A nanobody against a predicted ATPase from Bordetella

The binder covers a mostly helical surface of the target, a predicted ATPase from Bordetella, where exposed leucines lie among acidic side chains and arginines. The target sequence may represent one domain of the protein.

Target: MSARDEFRKALILLDHGKLGCGEDTLKKAIDMAKQESDPVSLVQALVCLGDLFCETGRPAKARPLLAEALDEQQSCEAQYDDLLAEEFGRARQLCGEQGWAVR

Starting nanobody: QVQLQESGGGLVQAGGSLRLSCAASGSISSISRMGWYRQAPGKQREFVAISILSYTEYAGSVKGRFTISRDNAKNTVYLQMNSLEPEDTAVYYCNVSRDGTDYWGQGTQVTVSA

Modelled complex:
């Protein structure tokens, strides 16, 4: 099972209201994406989990995840900027709503 | 229950643009999946785009031309449709999924003339 597959499993769990299982599955997807050196799945899972924390009243837990996702943008080649533009935009939007500085 | 109201459809020439809106009311969560589907005459309803949290996905035929977005404060999802083609002619339906149950709007007609 790949990080991409685990991330999609998390989306299904969240869609069915299994927020705790979905959260745990996102954390697993993050770990798997790091092991596989898969920056696309990593950024997707980081921003999704950060968004979940913000939307469920836990923004302090979101902050390090969103920061890590935006750090990946600065490390990734330009082709990933287009592919992950919506994820990076969402991360910046969430940080802005909380008053957190971003680069 | 969830009530959905689409707007923004109409007649446009090929190459043109339209922006569809769907306002949701009732019991929805900011983490609910929202999306767009379409149905052309004589065809089955087909997937166009979805948004759940930070994740978006598009049908291959519209990727790069259509953009889904949402405004959670207004419980509204949008579909920006650019570079429209006659093959995009369809009734477009807003969809919300909550706890595995799909809710649908009444649809808005989009007609793209050559």
């Amino acid at each position: 099972m790949s990080a991409r597959d685990e991330f999609r499993k998390a989306l299904i769990l969240l869609d069915h209201g299994k927020l705790g299982c979905g959260e745990d599955t996102l954390k697993k997807a993050i770990d798997m994406a790091k092991q596989e050196s898969d920056p696309v799945s990593l950024v997707q899972a980081l921003v999704c989990l950060g968004d979940l924390f913000c939307e469920t009243g836990r923004p302090a837990k979101a902050r390090p995840l969103l920061a890590e996702a935006l750090d990946e943008q600065q490390s990734c080649e330009a082709q990933y900027d287009d592919l992950l533009a919506e994820e990076f935009g969402r991360a910046r939007q969430l940080c802005g709503e909380q008053g957190w500085a971003v680069r | 229950q969830v009530q959905l109201q689409e707007s923004g459809g109409g007649l446009v020439q090929a190459g043109g643009s339209l922006r569809l809106s769907c306002a949701a009311s009732g019991s929805i969560s900011s983490i609910s999946r929202m999306g767009w589907y379409r149905q052309a005459p004589g065809k089955q309803r087909e997937f166009v785009a979805i948004s759940i949290l930070s994740y978006t996905e598009y049908a291959g035929s519209v990727k790069g031309r259509f953009t889904i977005s949402r405004d959670n404060a207004k419980n509204t999802v949008y579909l920006q449709m650019n570079s429209l083609e006659p093959e995009d002619t369809a009734v477009y339906y807003c969809n919300v999924s909550r706890d595995g149950t799909d809710y649908w709007g009444q649809g808005t007609q989009v007609t793209v003339s050559a």

Residues are numbered sequentially along each chain, not by an antibody convention. All structures and binding effects here are computed, and would have to be confirmed by experiment. Each variant is made from, and compared with, the best design so far, called the parent. Changes are always in the binder.

Variant 1. Ile31 to Arg and Arg33 to Asn in CDR1, with Leu53 to Met and Ser54 to Ile in CDR2, are computed to be strongly unfavorable. No reliable pose emerges. In the parent, Ile31 and Leu53 both rest against target Leu52, Arg33 forms a salt bridge with target Asp15, and Ser54 hydrogen-bonds to target Cys48 and Asp51. The loss cannot be assigned to any one change.

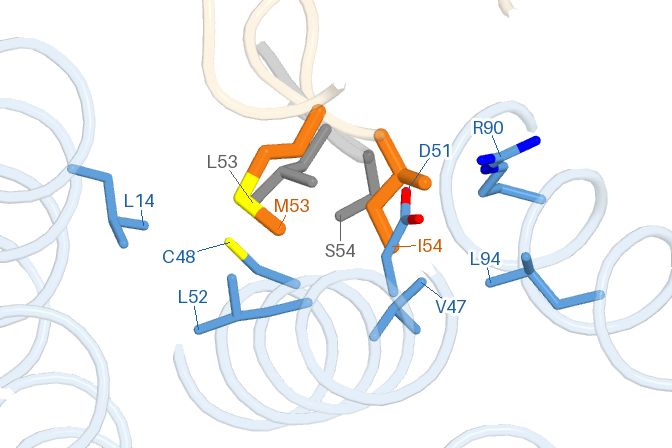
Ser54 to Ile and Leu53 to Met, overlaid on the parent's pose near target Cys48, Asp51 and Leu52, with old side chains gray, new ones orange and target residues blue. The close-ups each come from a single predicted structure, whose polar contacts are dashed; a bond that most other predictions lack is treated as absent in the text.

Variant 2. With Ile52 to Ser, Tyr55 to Ser, Thr56 to Pro and Asp99 to Arg, the predicted effect is negative. The binding mode is uncertain. The two serines offer less surface to cover target Leu11, and proline lacks the hydroxyl with which Thr56 can bond to target Glu86; either could contribute. The parent's Asp99, in CDR3, only grazes the target.

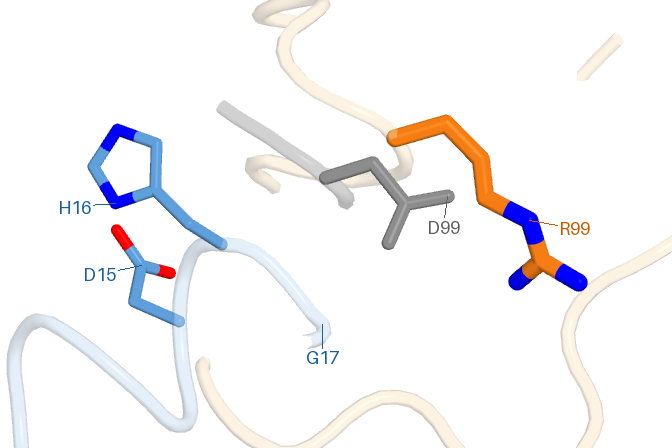
Asp99 to Arg, overlaid on the parent's pose beside target Asp15, His16 and Gly17.

Variant 3. Combining Ile52 to Trp, Leu53 to Arg, Glu57 to Asp and Gly100 to Tyr is expected to give a much weaker binder. It cannot be placed with confidence. Larger side chains may crowd the area around target Leu11 and Leu52, as well as target Asp15, whose backbone bonds to that of the parent's Gly100. Position 57 also loses reach toward target Arg8.

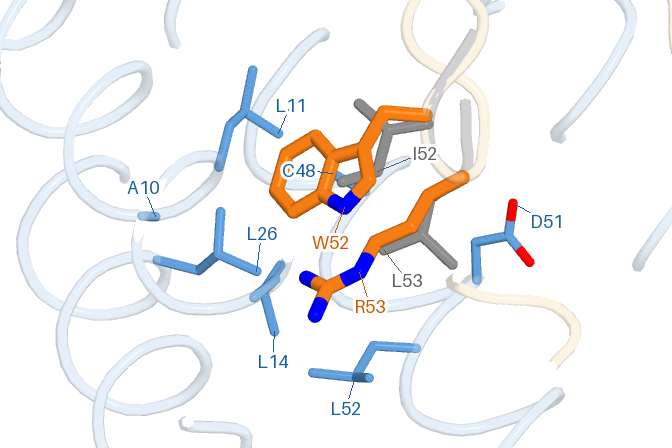
Leu53 to Arg and Ile52 to Trp, overlaid on the parent's pose near target Leu11, Leu14 and Leu52.

Variant 4. Ser54 to Thr alone is computed to be highly unfavorable, and yields no dependable pose. The serine sits against target Val47 and Arg90, bonding to the backbone of target Cys48 and, through its own backbone, to target Asp51. Threonine keeps the hydroxyl, so its extra methyl group probably finds no room.

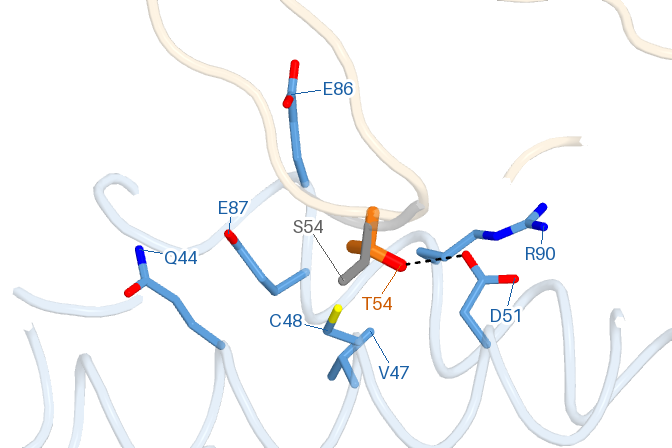
Ser54 to Thr among target Val47, Cys48, Asp51 and Arg90.

Variant 5. For Arg33 to Pro, the predicted effect is negative, with the pose left in doubt. Proline cannot replace the arginine's salt bridge to target Asp15 and may also strain the backbone at the end of CDR1.

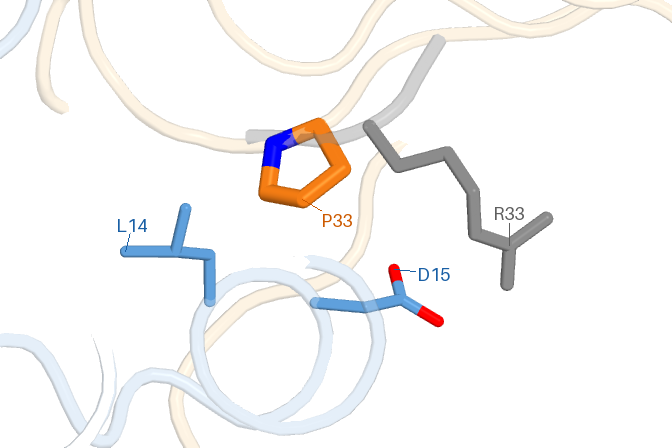
Arg33 to Pro beside target Leu14 and Asp15.

Variant 6. Tyr55 to Ile is expected to make a far weaker binder. The tyrosine lies against target Phe7 and Leu11 and hydrogen-bonds to target Arg8. No trustworthy pose shows what isoleucine does, but hydrophobicity alone seems insufficient without the flat ring and its hydroxyl.

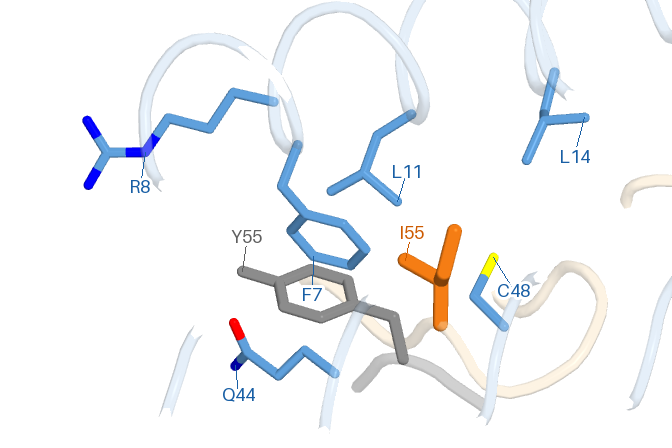
Tyr55 to Ile near target Phe7, Arg8 and Leu11.

Variant 7. Ser97 to Val, in CDR3, is computed to be favorable. A hydrogen bond to target Asp15 gives way to packing against the same residue, while binder Ile52 loses its contact there. The contacts do not readily explain the gain, though valine may fill the space better. This variant becomes the parent.

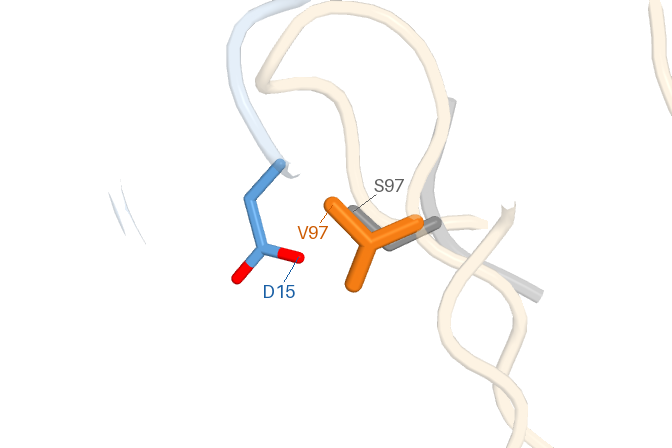
Ser97 to Val beside target Asp15.

Variant 8. The predicted effect of Ser29 to Asn, Ser30 to Arg, Ile52 to Gln and Arg98 to Met together is positive. Where Ser30 made hydrogen bonds to target Asp51 and Glu55, Arg30 forms salt bridges with both and a backbone hydrogen bond to the glutamate, although it approaches the like charge of target Arg90. Gln52 keeps the contact with target Leu11 and adds a hydrogen bond to target Asp15. Asn29 rests against target Glu55, and position 98 stays peripheral. The added polar pairings plausibly suit this acidic surface, though their shares are not separated here. All four changes are carried forward.

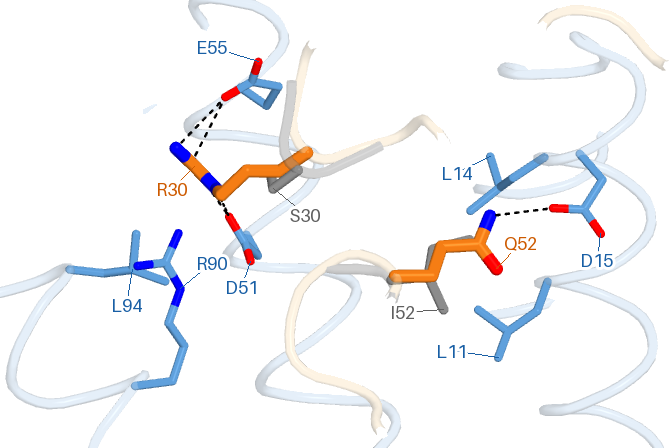
Ser30 to Arg and Ile52 to Gln with target Leu11, Asp15, Asp51, Glu55 and Arg90.

Variant 9. Asn29 to Tyr, Leu53 to Met, Ser54 to Glu and Tyr55 to Gly are expected to give a much weaker binder, and no credible pose is found. Glutamate would bring bulk and negative charge next to target Asp51, while glycine leaves nothing to cover target Phe7 and Leu11. Both positions already appear sensitive from variants 4 and 6.

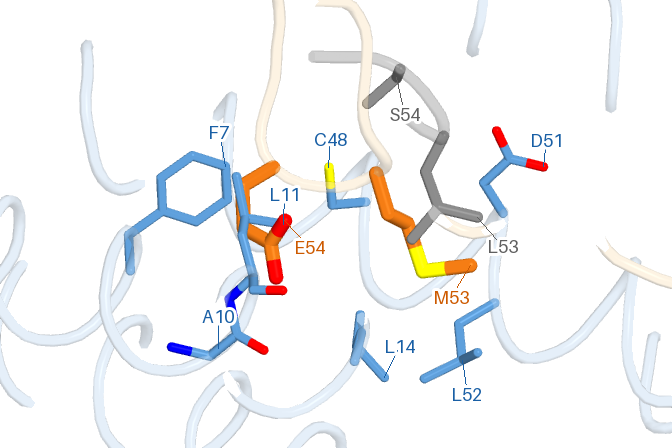
Ser54 to Glu and Leu53 to Met, overlaid on the parent's pose near target Cys48, Asp51 and Leu52.

Variant 10. Returning Asn29 to Ser is computed to be favorable. Asparagine merely lies against target Glu55, whereas serine now hydrogen-bonds to it, a likely source of the gain. This suggests that variant 8 improved despite its asparagine. Ser29 is retained in the new parent.

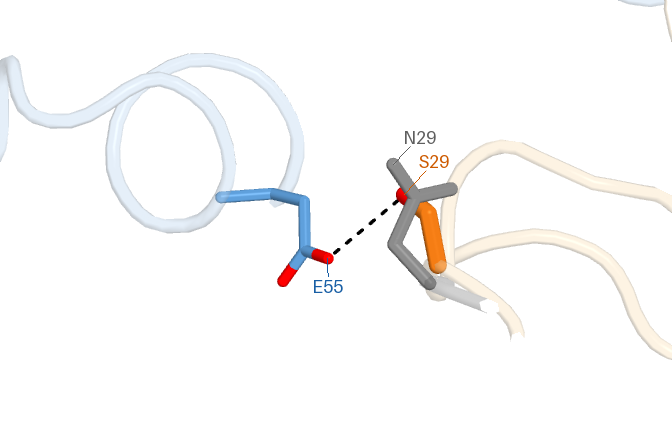
Asn29 to Ser beside target Glu55.

Variant 11. Leu53 to Thr has a strongly negative predicted effect. The shorter, more polar residue still touches target Cys48 and Asp51 but no longer reaches target Leu52. CDR1 contacts also rearrange: Ser29 and the Arg30 backbone lose their bonds to target Glu55, and Arg30 its salt bridge to target Asp51. New bonds to target Leu14 and Asp15 apparently do not compensate. Leucine may therefore help seat both loops.

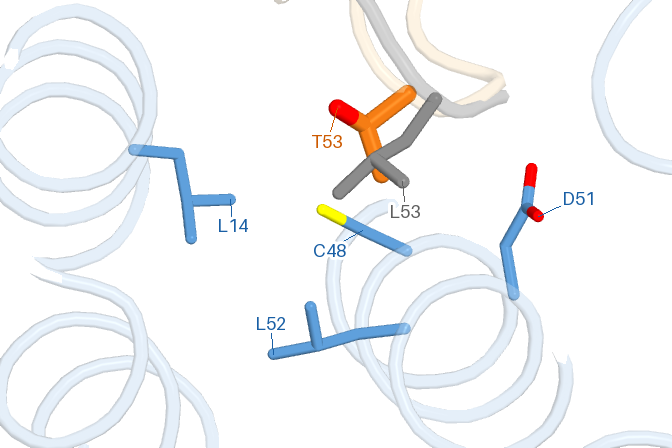
Leu53 to Thr near target Cys48, Asp51 and Leu52.

Variant 12. With Ile31 to Phe, a far weaker binder is expected. The ring keeps the isoleucine's contacts with target Leu19, Leu52 and Glu55 but loses target Leu14. Binder Ser29 and Arg30 each lose a hydrogen bond to target Glu55, while new ones form to target Leu11 and Asp15. The rigid ring probably fits this leucine patch poorly and displaces CDR1.

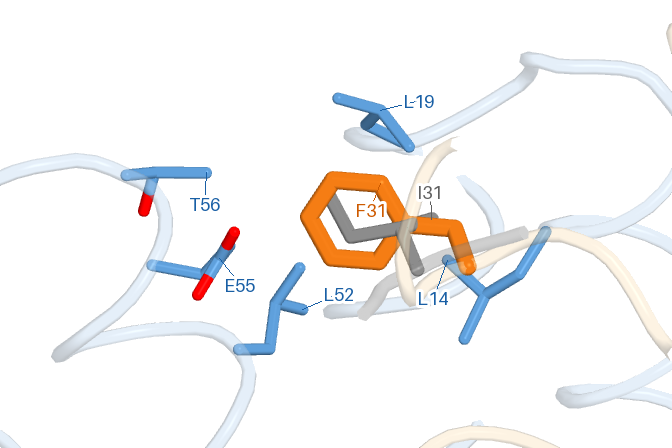
Ile31 to Phe among target Leu14, Leu19, Leu52 and Glu55.

Variant 13. Reverting Gln52 to Ile is computed to be unfavorable. Both residues touch target Leu11, but only glutamine can hydrogen-bond to target Asp15. Binder Ser29 also loses its bond to target Glu55, and binder Ile31 its contact with target Leu14. This single change supports a contribution from Gln52 in variant 8.

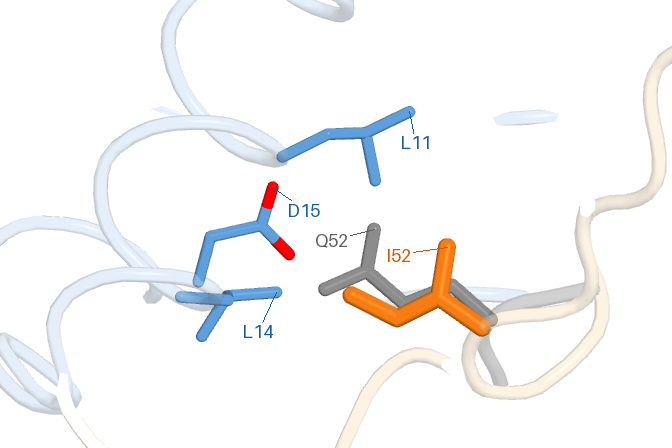
Gln52 to Ile near target Leu11, Leu14 and Asp15.

Variant 14. Ser29 to Pro, Arg30 to Ser, Ile31 to Arg and Asp99 to Arg leave predicted binding essentially unchanged. The position 29 hydrogen bond and both Arg30 salt bridges disappear, but Ser30 bonds to target Glu55 and Arg31 forms a salt bridge with it. Arg31 still touches target Leu52, though not target Leu14 or Leu19. Position 99 keeps its backbone bond to target Asp15 despite the charge reversal. Gains and losses may cancel, with the positive charge moving one residue along. The parent is kept.

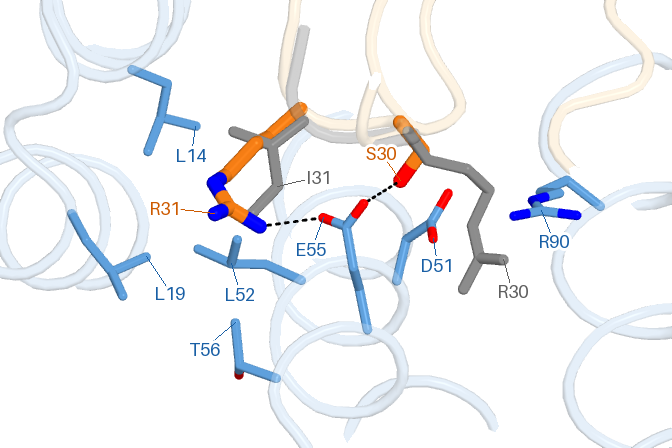
Ile31 to Arg and Arg30 to Ser near target Asp51, Leu52 and Glu55.

Variant 15. For Glu57 to Asp, the predicted effect is negative. The salt bridge to target Arg8 dwindles to a marginal contact. The charge is the same, so the missing methylene probably leaves the carboxylate out of reach.

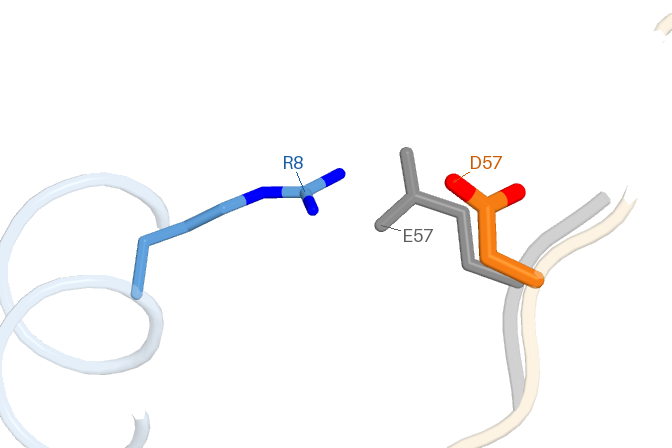
Glu57 to Asp beside target Arg8.

Variant 16. Met98 to Arg is computed to be about neutral. Either side chain only brushes target Asp15, and the arginine forms no salt bridge. Position 98 thus probably added little in variant 8, and the parent keeps its methionine.

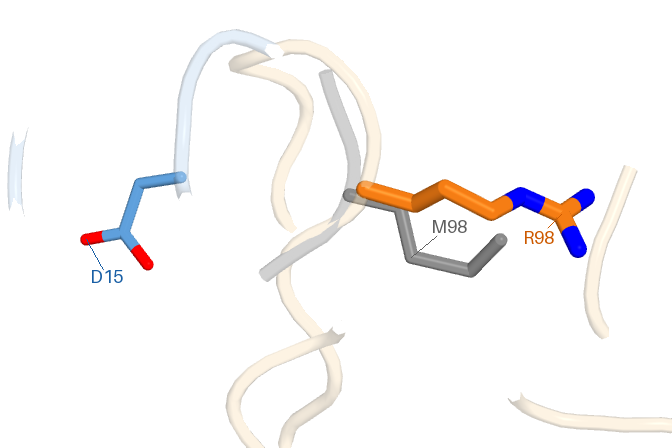
Met98 to Arg near target Asp15.

Variant 17. Ile31 to Phe, Arg33 to Ala, Tyr55 to Phe and Asp99 to Gly together are computed to be strongly unfavorable. Phe31 touches target Thr56 but again loses target Leu14, and CDR1 gives up bonds to target Asp51 and Glu55. Ala33 has only a backbone bond to target Asp15 in place of the salt bridge. Phe55 preserves the ring contacts but not the bond to target Arg8, and Gly99 keeps its backbone bond. Since Phe31 alone carries a large predicted penalty, the cost of the other changes is unclear.

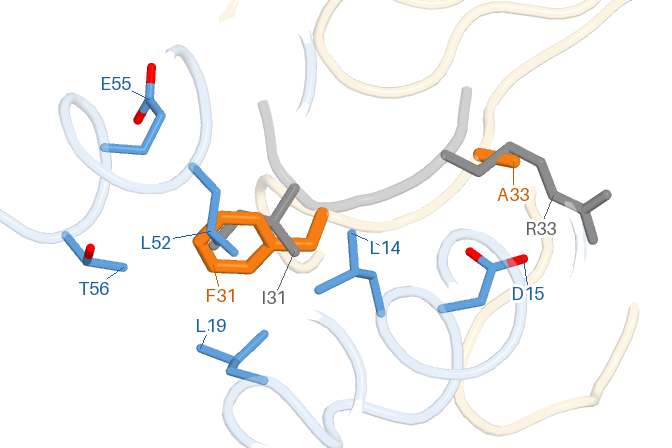
Ile31 to Phe and Arg33 to Ala near target Asp15, Leu19, Leu52 and Glu55.

The best design overall is variant 10, which differs from the start by Ser30 to Arg, Ile52 to Gln, Ser97 to Val and Arg98 to Met. It is expected to be a much stronger binder than the starting nanobody, and its interface is modelled with confidence.

Final nanobody: QVQLQESGGGLVQAGGSLRLSCAASGSISRISRMGWYRQAPGKQREFVAISQLSYTEYAGSVKGRFTISRDNAKNTVYLQMNSLEPEDTAVYYCNVVMDGTDYWGQGTQVTVSA

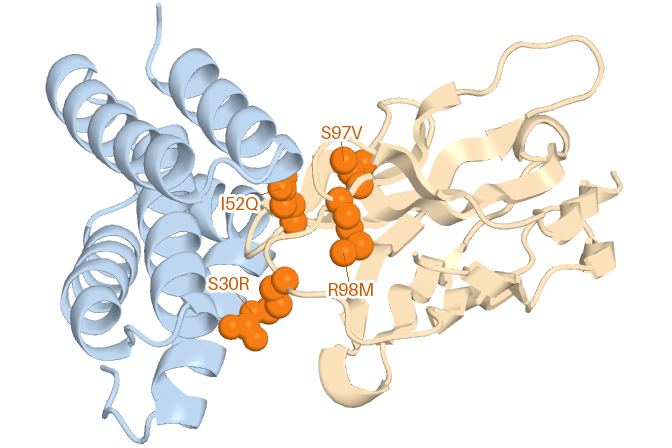
The final complex, with the target pale blue, the binder pale orange and the side chains that differ from the start as orange spheres.

For this target, the predictions favor a closely fitted CDR2: leucine at 53 against target Leu52, a small serine at 54 beside target Cys48 and Asp51, tyrosine at 55 over target Phe7 and Leu11, and glutamate at 57, long enough to reach target Arg8. Binder Thr56 and Tyr58 bond to target Glu86, though neither is tested alone. Around target Asp15, the preferred binder residues are arginine at 33, glutamine at 52 and valine at 97, supported by backbone bonds from 99 and 100. In CDR1, serine at 29 and arginine at 30 engage target Glu55, with isoleucine at 31 on the leucine patch, although a rearranged loop with arginine at 31 fares comparably. Position 98 accepts methionine or arginine. The predictions disfavor added bulk at 54, an aromatic ring at 31, proline at 33, and shorter side chains at 53, 55 and 57.